Engineer: The target is a DUF559 domain-containing protein from Sphingomonadaceae, possibly just one domain of it, and the binder is a nanobody.

Target sequence: MPTIRPTNPHARTLRREATDAERALWARVRNRQVDGHKIRFQATLGPYVVDFLCAGKGLAIELDGSQHGEEADRTRTAWLEGQGYRVVRFSNVDVLQNLDGVLEAIRHQLAALPDVHDSPSPNPLPQAGEGF

Starting nanobody: EVQLVESGGGLVQPGRSLTLSCAASGFTFSIDYMTWYRQAPGKQRELVAFIGGGRIYYADSVKGRFTISRDNAKNSIYLQMNSLRPEDTALYYCAALRLRGTTYISVYFYWGQGTQVTVSS

Predicted structure:
């Protein structure tokens, strides 16, 4: 339950960097810009809101400094993985200072993951990601 | 110290084949993905193929015509390009991608200088 509003200059700087990182990554992944994959911003999955989600590949992407339970990251990851999602996390600094590298990592993760299904099922949950 | 050196580019006629090589040296750590990219004049960089994570990937534009392979003993990857077309004309370069960390992934990306492939019309 940390407040979003900073109480000192260092906290304000960290919040600005987090907002900038989210904006920078969203600008590059929205509108199917990454190999045609649909990536959603701040998508709800069960009790969690993930920063970026590709449901078609079962990939959840989280940025450091997210407002979503930093001390519970292990529990959050375990739940998402239990639902069949691959979870990758990047630091806000890495996003801001190495955006092209982060994008290529995301592209490789998406391409390495099997489609959520190759069957006629309209919306299966992700089942893959373990063969790597 | 880390180096990726591409070779095997050249000028070829449509329908012909080329094999590109990428030799990696100076790595004291494992690489997660070895990747071929290409960039044609005036176009964005395109991921062509990669090997890593237990998978091989091909872009739709090259699938069935190109084959990536890896020789781990030589720290090298290859791109066999068959049935070349004028639209395959580009600077081809390889890259190594290392993903490091347990809680948060740090991305390290290493590029080669590239080798030109020109398919004359």
């Amino acid at each position: 339950m940390p407040t979003i509003r900073p109480t000192n200059p260092h906290a304000r700087t960290l919040r600005r960097e987090a907002t900038d990182a989210e904006r920078a990554l969203w600008a590059r992944v929205r509108n199917r810009q990454v190999d045609g994959h649909k990536i959603r911003f701040q998508a709800t999955l069960g009790p969690y809101v993930v920063d970026f989600l590709c449901a078609g590949k079962g990939l959840a992407i989280e940025l450091d400094g997210s407002q979503h339970g930093e001390e519970a990251d292990r529990t959050r990851t375990a739940w998402l993985e239990g639902q069949g999602y691959r979870v990758v996390r990047f630091s806000n600094v890495d996003v801001l200072q190495n955006l092209d590298g982060v994008l290529e990592a995301i592209r490789h993760q998406l391409a390495a993951l099997p489609d959520v299904h190759d069957s006629p099922s309209p919306n299966p949950l992700p089942q893959a990601g373990e063969g790597f | 110290e880390v180096q990726l050196v591409e070779s095997g580019g050249g000028l070829v006629q449509p329908g012909r084949s080329l094999t590109l090589s990428c030799a990696a040296s100076g790595f004291t750590f494992s690489i997660d993905y070895m990747t071929w990219y290409r960039q044609a004049p005036g176009k964005q960089r395109e991921l062509v193929a990669f090997i890593g994570g237990g998978r091989i990937y091909y872009a739709d534009s090259v699938k069935g015509r190109f084959t990536i392979s890896r020789d781990n003993a030589k720290n090298s990857i290859y791109l066999q390009m068959n049935s070349l077309r004028p639209e395959d004309t580009a600077l081809y370069y390889c890259a190594a991608l290392r993903l490091r960390g347990t809680t948060y992934i740090s991305v390290y990306f290493y590029w080669g200088q590239g080798t030109q492939v020109t398919v004359s019309s």

What does the site look like?

Analyst: Numbering runs sequentially along each chain, without an antibody scheme. The nanobody's CDR1, CDR2 and framework meet a target helix carrying E104, R107, H108, A111 and A112. Its CDR3 touches that helix too, and runs beside the target strand from V88 to F90. Every structure and outcome here is computed, and none comes from a binding measurement.

Engineer: The first step is V107I in CDR3. What happens?

Analyst: It is predicted to impair binding, so the starting design remains the baseline, the best so far. The binder's V107 sits among target F90, G101, V102 and A105, with its backbone hydrogen-bonded to D94 and N98. The isoleucine variant cannot be placed reliably, so crowding by the extra carbon is only an inference.

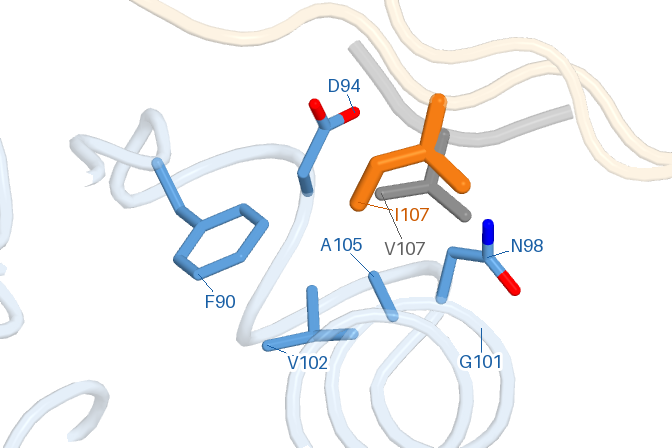
V107I is shown with the old side chain in gray, the new one in orange, and target F90, D94, N98, G101, V102 and A105 in blue. Only one of the repeated predictions is pictured each time, with dashes for its possible hydrogen bonds; the description keeps to bonds found in a majority of the models.

Engineer: What about R55S in CDR2, with T103V and I105V in CDR3?

Analyst: That is a better predicted binder, and it becomes the baseline. Serine 55 keeps arginine's contact with target A112, including the hydrogen bond to its backbone, so the long side chain seems dispensable. Valine 103 skims target E70, D73 and R89, where threonine only grazes R89. Valine 105 gives up target V88 but still rests on F90 and pairs backbone to backbone with R89. This step cannot apportion the credit.

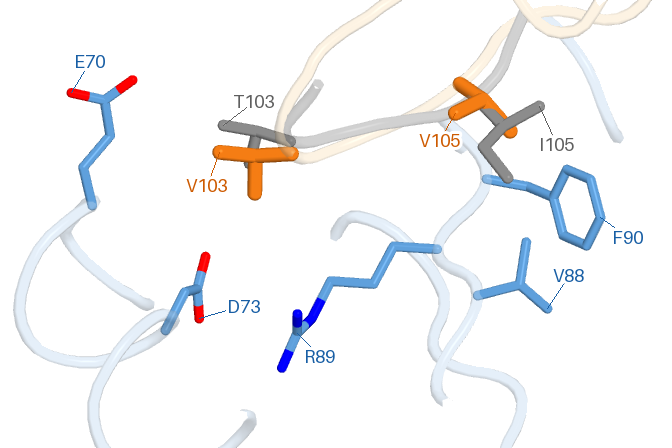
I105V and T103V appear beside target E70, D73, V88, R89 and F90.

Engineer: Next come F50Y in CDR2 and V103Y.

Analyst: Together they are predicted to diminish binding sharply, and neither is kept. The binder's F50 lies against target H108, A111 and A112, and tyrosine loses A112. Tyrosine 103 reaches target E70 and R74, but the nanobody shifts and its V107 leaves target A105. Either the added hydroxyl or the bulkier loop residue could be disturbing the fit.

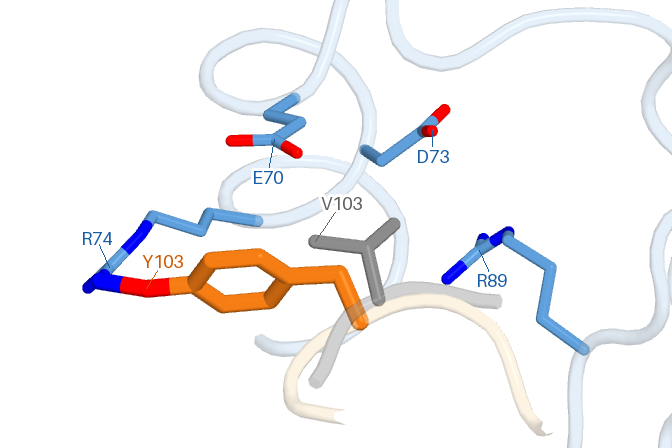
V103Y is drawn with target E70, D73, R74 and R89.

Engineer: And Y33D in CDR1, paired with V103N?

Analyst: The result is a much poorer predicted binder, so the baseline stands. Aspartate 33 trades ring packing on target H108 for a hydrogen bond, and asparagine 103 turns a glancing contact with target D73 into a hydrogen bond. The binder's V107 again loses target A105. The new polar contacts may not repay the lost packing and the cost of shedding water.

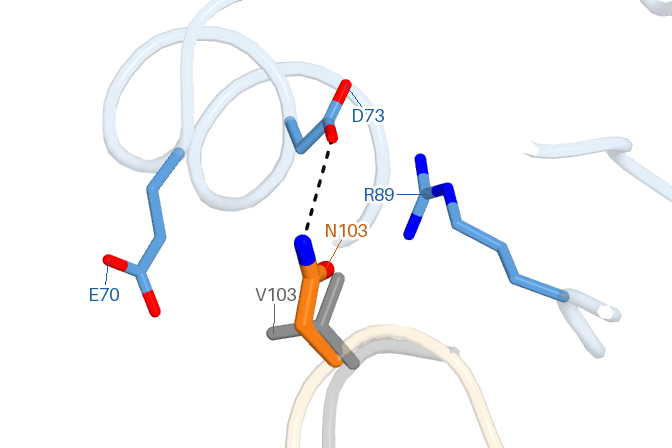
V103N is shown near target E70, D73 and R89.

Engineer: How do V103G, V105I and V107I fare together?

Analyst: They are predicted to impair binding severely and are dropped. Glycine 103 retains only a faint touch on target R89, while isoleucine 105 regains target V88. Isoleucine 107 has the same packing partners as valine but lacks the backbone hydrogen bonds to target D94 and N98. A larger side chain may push the backbone away, though glycine could also loosen the loop.

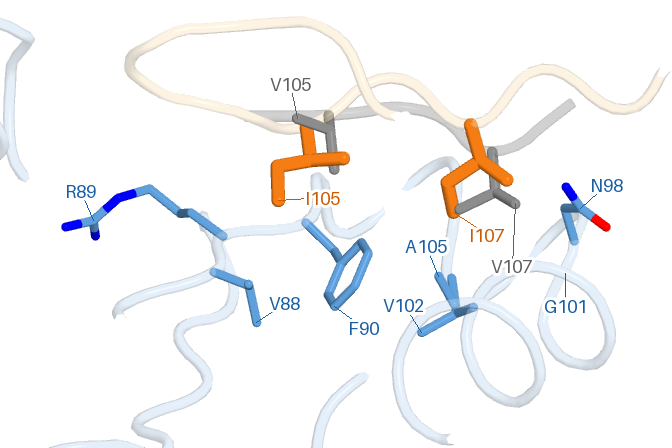
V107I and V105I appear with target V88, R89, F90, N98, G101, V102 and A105.

Engineer: The next step combines S55R, R100S and V107I.

Analyst: This is a far poorer predicted binder, and the baseline is unchanged. Arginine 55 meets target A112 just as serine does, and binder position 100 has no lasting contact in either form. The nanobody moves, and isoleucine 107 again lacks the bonds to target D94 and N98. V107I is the likeliest cause, given its result alone.

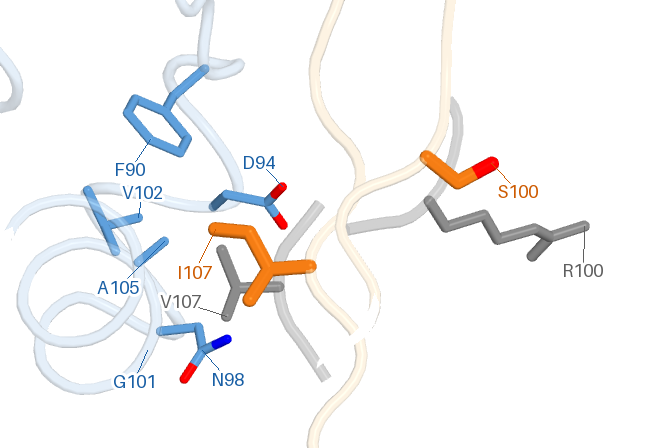
V107I and R100S are shown with target F90, D94, N98, G101, V102 and A105.

Engineer: What do F50R, G53T and Y57W do in CDR2?

Analyst: They are predicted to diminish binding greatly, so none carries forward. Arginine 50 abandons phenylalanine's patch on target H108, A111 and A112 for salt bridges with D35 and E104, close to the like charge of R107. Tryptophan 57 loses tyrosine's packing on target A111, and position 53 stays clear of the target. In the altered pose, the binder's T35 and L97 lose their hold on target H108. Salt bridges seem a poor exchange for that helix packing.

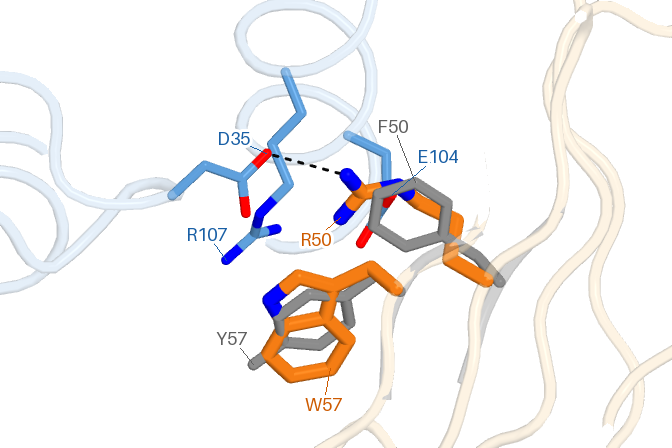
F50R and Y57W appear with target D35, E104 and R107, with the old binder overlaid on the new pose.

Engineer: And R100S with T102R in CDR3?

Analyst: The pair is predicted to boost binding and joins the baseline. The contacts do not explain why. Neither arginine nor serine at 100 engages the target steadily, nor does threonine 102. Arginine 102 comes near target R74, which would ordinarily be repulsive.

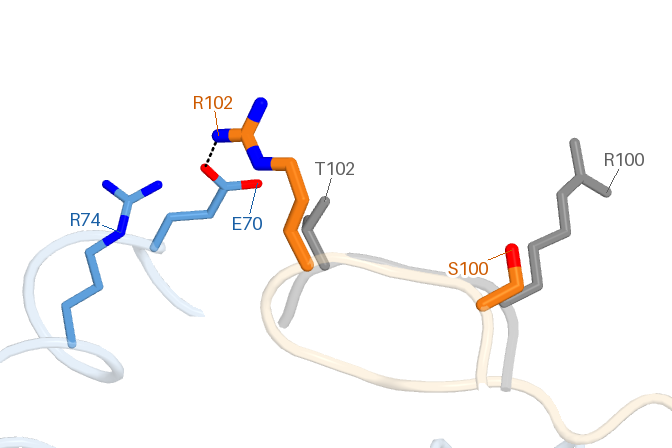
T102R and R100S are drawn with target E70 and R74.

Engineer: What does V105I do by itself?

Analyst: It gives a poorer predicted binder, so valine stays. Isoleucine adds packing on target V88 while preserving the contacts with R89 and F90. Elsewhere, binder Y33 gains a hydrogen bond to target Q109, and binder L97 loses target A105. Extra bulk at the strand may change how the nanobody sits on the helix. This also suggests that I105V contributes to the earlier gain.

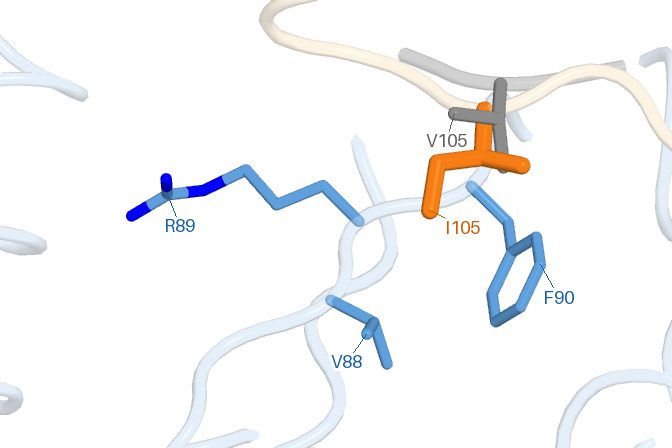
V105I is shown beside target V88, R89 and F90.

Engineer: Now there is a substitution in each CDR: Y33I, G53Q and L99I.

Analyst: That set is predicted to impair binding strongly and is discarded. Isoleucine 33 still meets target H108, isoleucine 99 presses more closely on A105, and position 53 swaps light touches on A112 and E130 for one on H108. But the nanobody shifts, losing the hydrogen bonds from its T35 to target H108 and from its S55 to target A112. New contacts with target D35 and R107 apparently do not compensate.

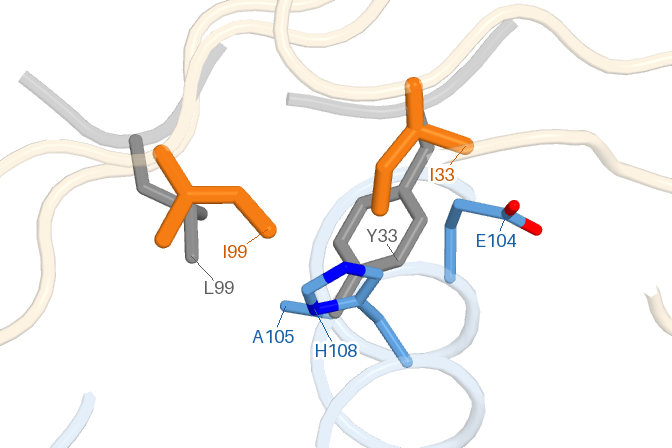
Y33I and L99I appear with target E104, A105 and H108, with the old binder superposed on the new pose.

Engineer: How about D32S in CDR1 and G54R in CDR2?

Analyst: They make a much poorer predicted binder, and both are left behind. Aspartate 32 only brushes target G131, and neither new residue has a steady partner. Yet the pose changes: binder R102 gains a salt bridge to target E81, while binder S55 and V107 lose their packing on A112 and A105. The effect may be indirect, perhaps through a loop shape that needs glycine.

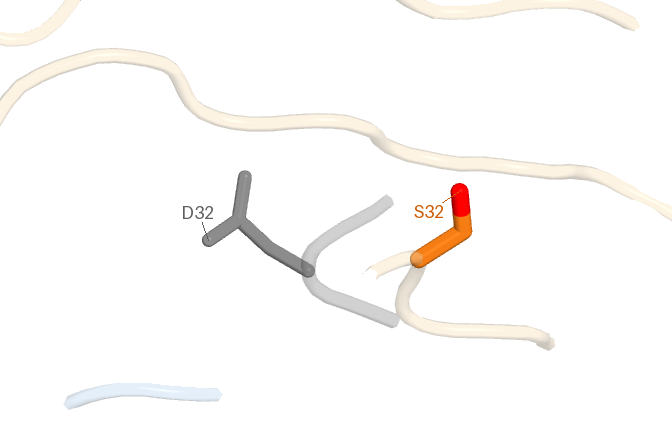
D32S is shown with the old binder overlaid on the new pose and no target residue near enough to draw.

Engineer: What is the outcome for V107L?

Analyst: Leucine is predicted to diminish binding markedly, so valine remains. It keeps target F90 and V102 but loses G101, A105 and the backbone bonds to D94 and N98. Gains elsewhere, including a hydrogen bond from binder Y104 to target D64, do not rescue it. Taken with isoleucine, this suggests a pocket with little room beyond valine.

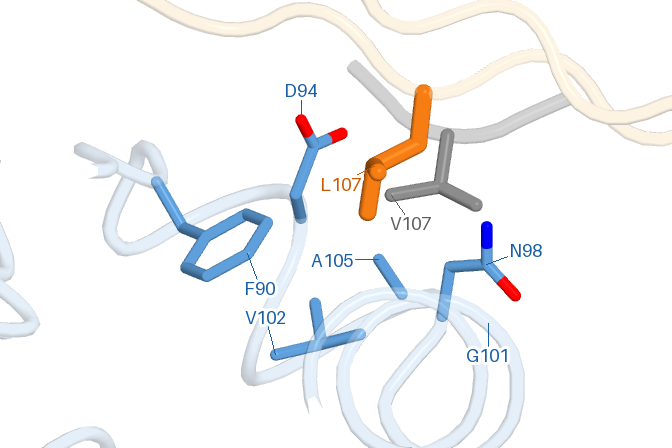
V107L is drawn among target F90, D94, N98, G101, V102 and A105.

Engineer: And T35K in CDR1?

Analyst: It is a far poorer predicted binder and is not adopted. Threonine hydrogen-bonds to target H108, whereas the lysine variant has no dependable pose. A long, charged side chain plausibly cannot fit where a short hydroxyl-bearing one meets the histidine.

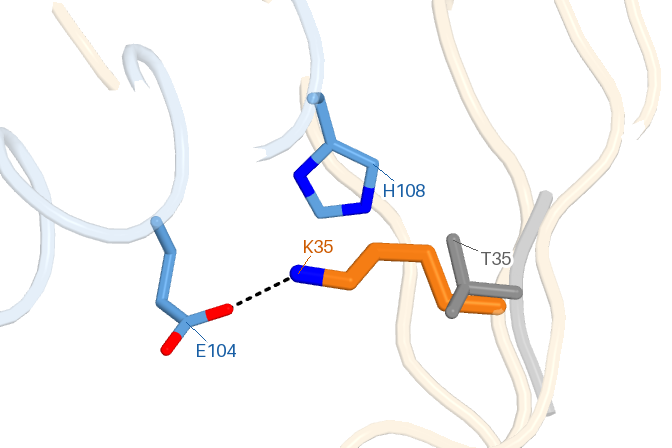
T35K is shown with target E104 and H108.

Engineer: What happens with F109I in CDR3?

Analyst: It is predicted to improve binding and enters the baseline. Phenylalanine lies against target G101 and E104, while isoleucine keeps only E104. Around it, binder L97 moves from target A105 to E104, binder L99 settles on A105, and binder Y33 hydrogen-bonds to Q109. The smaller hydrophobic side chain may let its neighbours fit the helix better.

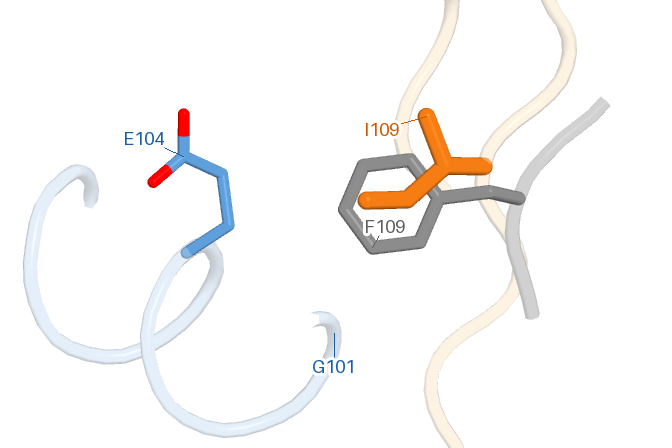
F109I appears beside target G101 and E104.

Engineer: What about G52Y and G53L in CDR2, with I109R?

Analyst: The combination is predicted to impair binding heavily, and the baseline holds. Both glycines lie just within reach of target A112, and isoleucine 109 rests on E104. The variant's placement is too uncertain to read contacts from. Bulk in place of the glycines could crowd the helix, but the arginine may also be responsible.

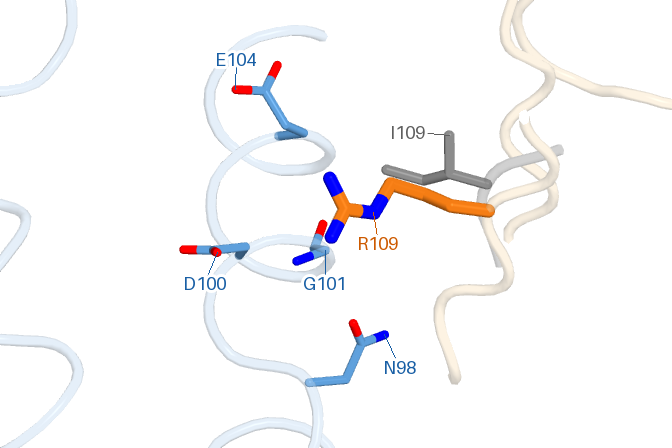
I109R is drawn with target N98, D100, G101 and E104.

Engineer: And S106N in CDR3?

Analyst: Predicted binding is essentially unchanged, so serine stays. Serine lightly touches target S91 and D94, while asparagine hydrogen-bonds to S91 and lies against D94. The new bond may simply replace one with water.

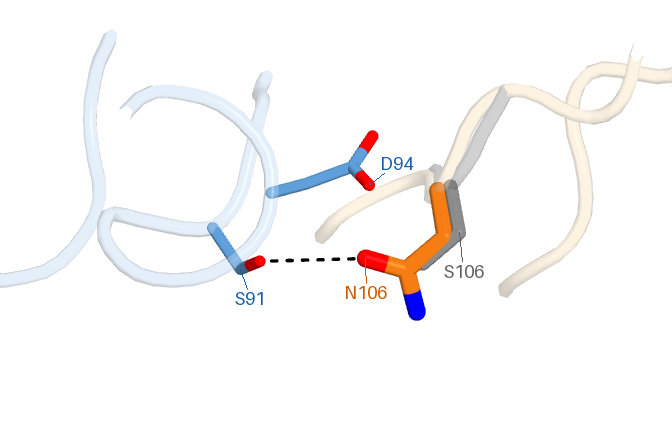
S106N is shown near target S91 and D94.

Engineer: Which design comes out best overall?

Analyst: The one carrying R55S, R100S, T102R, T103V, I105V and F109I. It is a far better predicted binder than the start, with a confidently modelled interface.

Final nanobody: EVQLVESGGGLVQPGRSLTLSCAASGFTFSIDYMTWYRQAPGKQRELVAFIGGGSIYYADSVKGRFTISRDNAKNSIYLQMNSLRPEDTALYYCAALRLSGRVYVSVYIYWGQGTQVTVSS

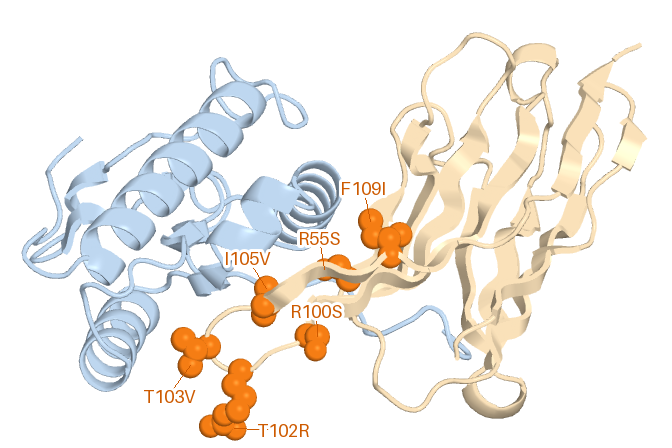
The whole final complex shows the target in pale blue, the binder in pale orange, and side chains that differ from the start as orange spheres.

Engineer: So what does this target want from a binder?

Analyst: Along the strand, the predictions favor a CDR3 with compact hydrophobic side chains and intact backbone hydrogen bonds. Binder V105 pairs with target R89, and binder V107 fits between target F90 and the helix while bonding to D94 and N98. Binder Y104, never varied, covers target D64, R89 and F90 and bonds to D73.

On the helix, they favor a short polar T35 facing target H108, and isoleucine over phenylalanine at binder position 109, beside the hydrogen bond from binder Y37 to target E104. The binder's aromatic Y33, F50 and Y57 cover target H108, A111 and A112, although their replacements come only in combinations. Serine suffices at binder position 55.

The predictions disfavor enlarging the binder's valines at 105 and 107, placing lysine at 35 and, less certainly, replacing the CDR2 glycines. Added hydrogen bonds or salt bridges are no assurance of better predicted binding, especially when the nanobody moves off its seat on the helix.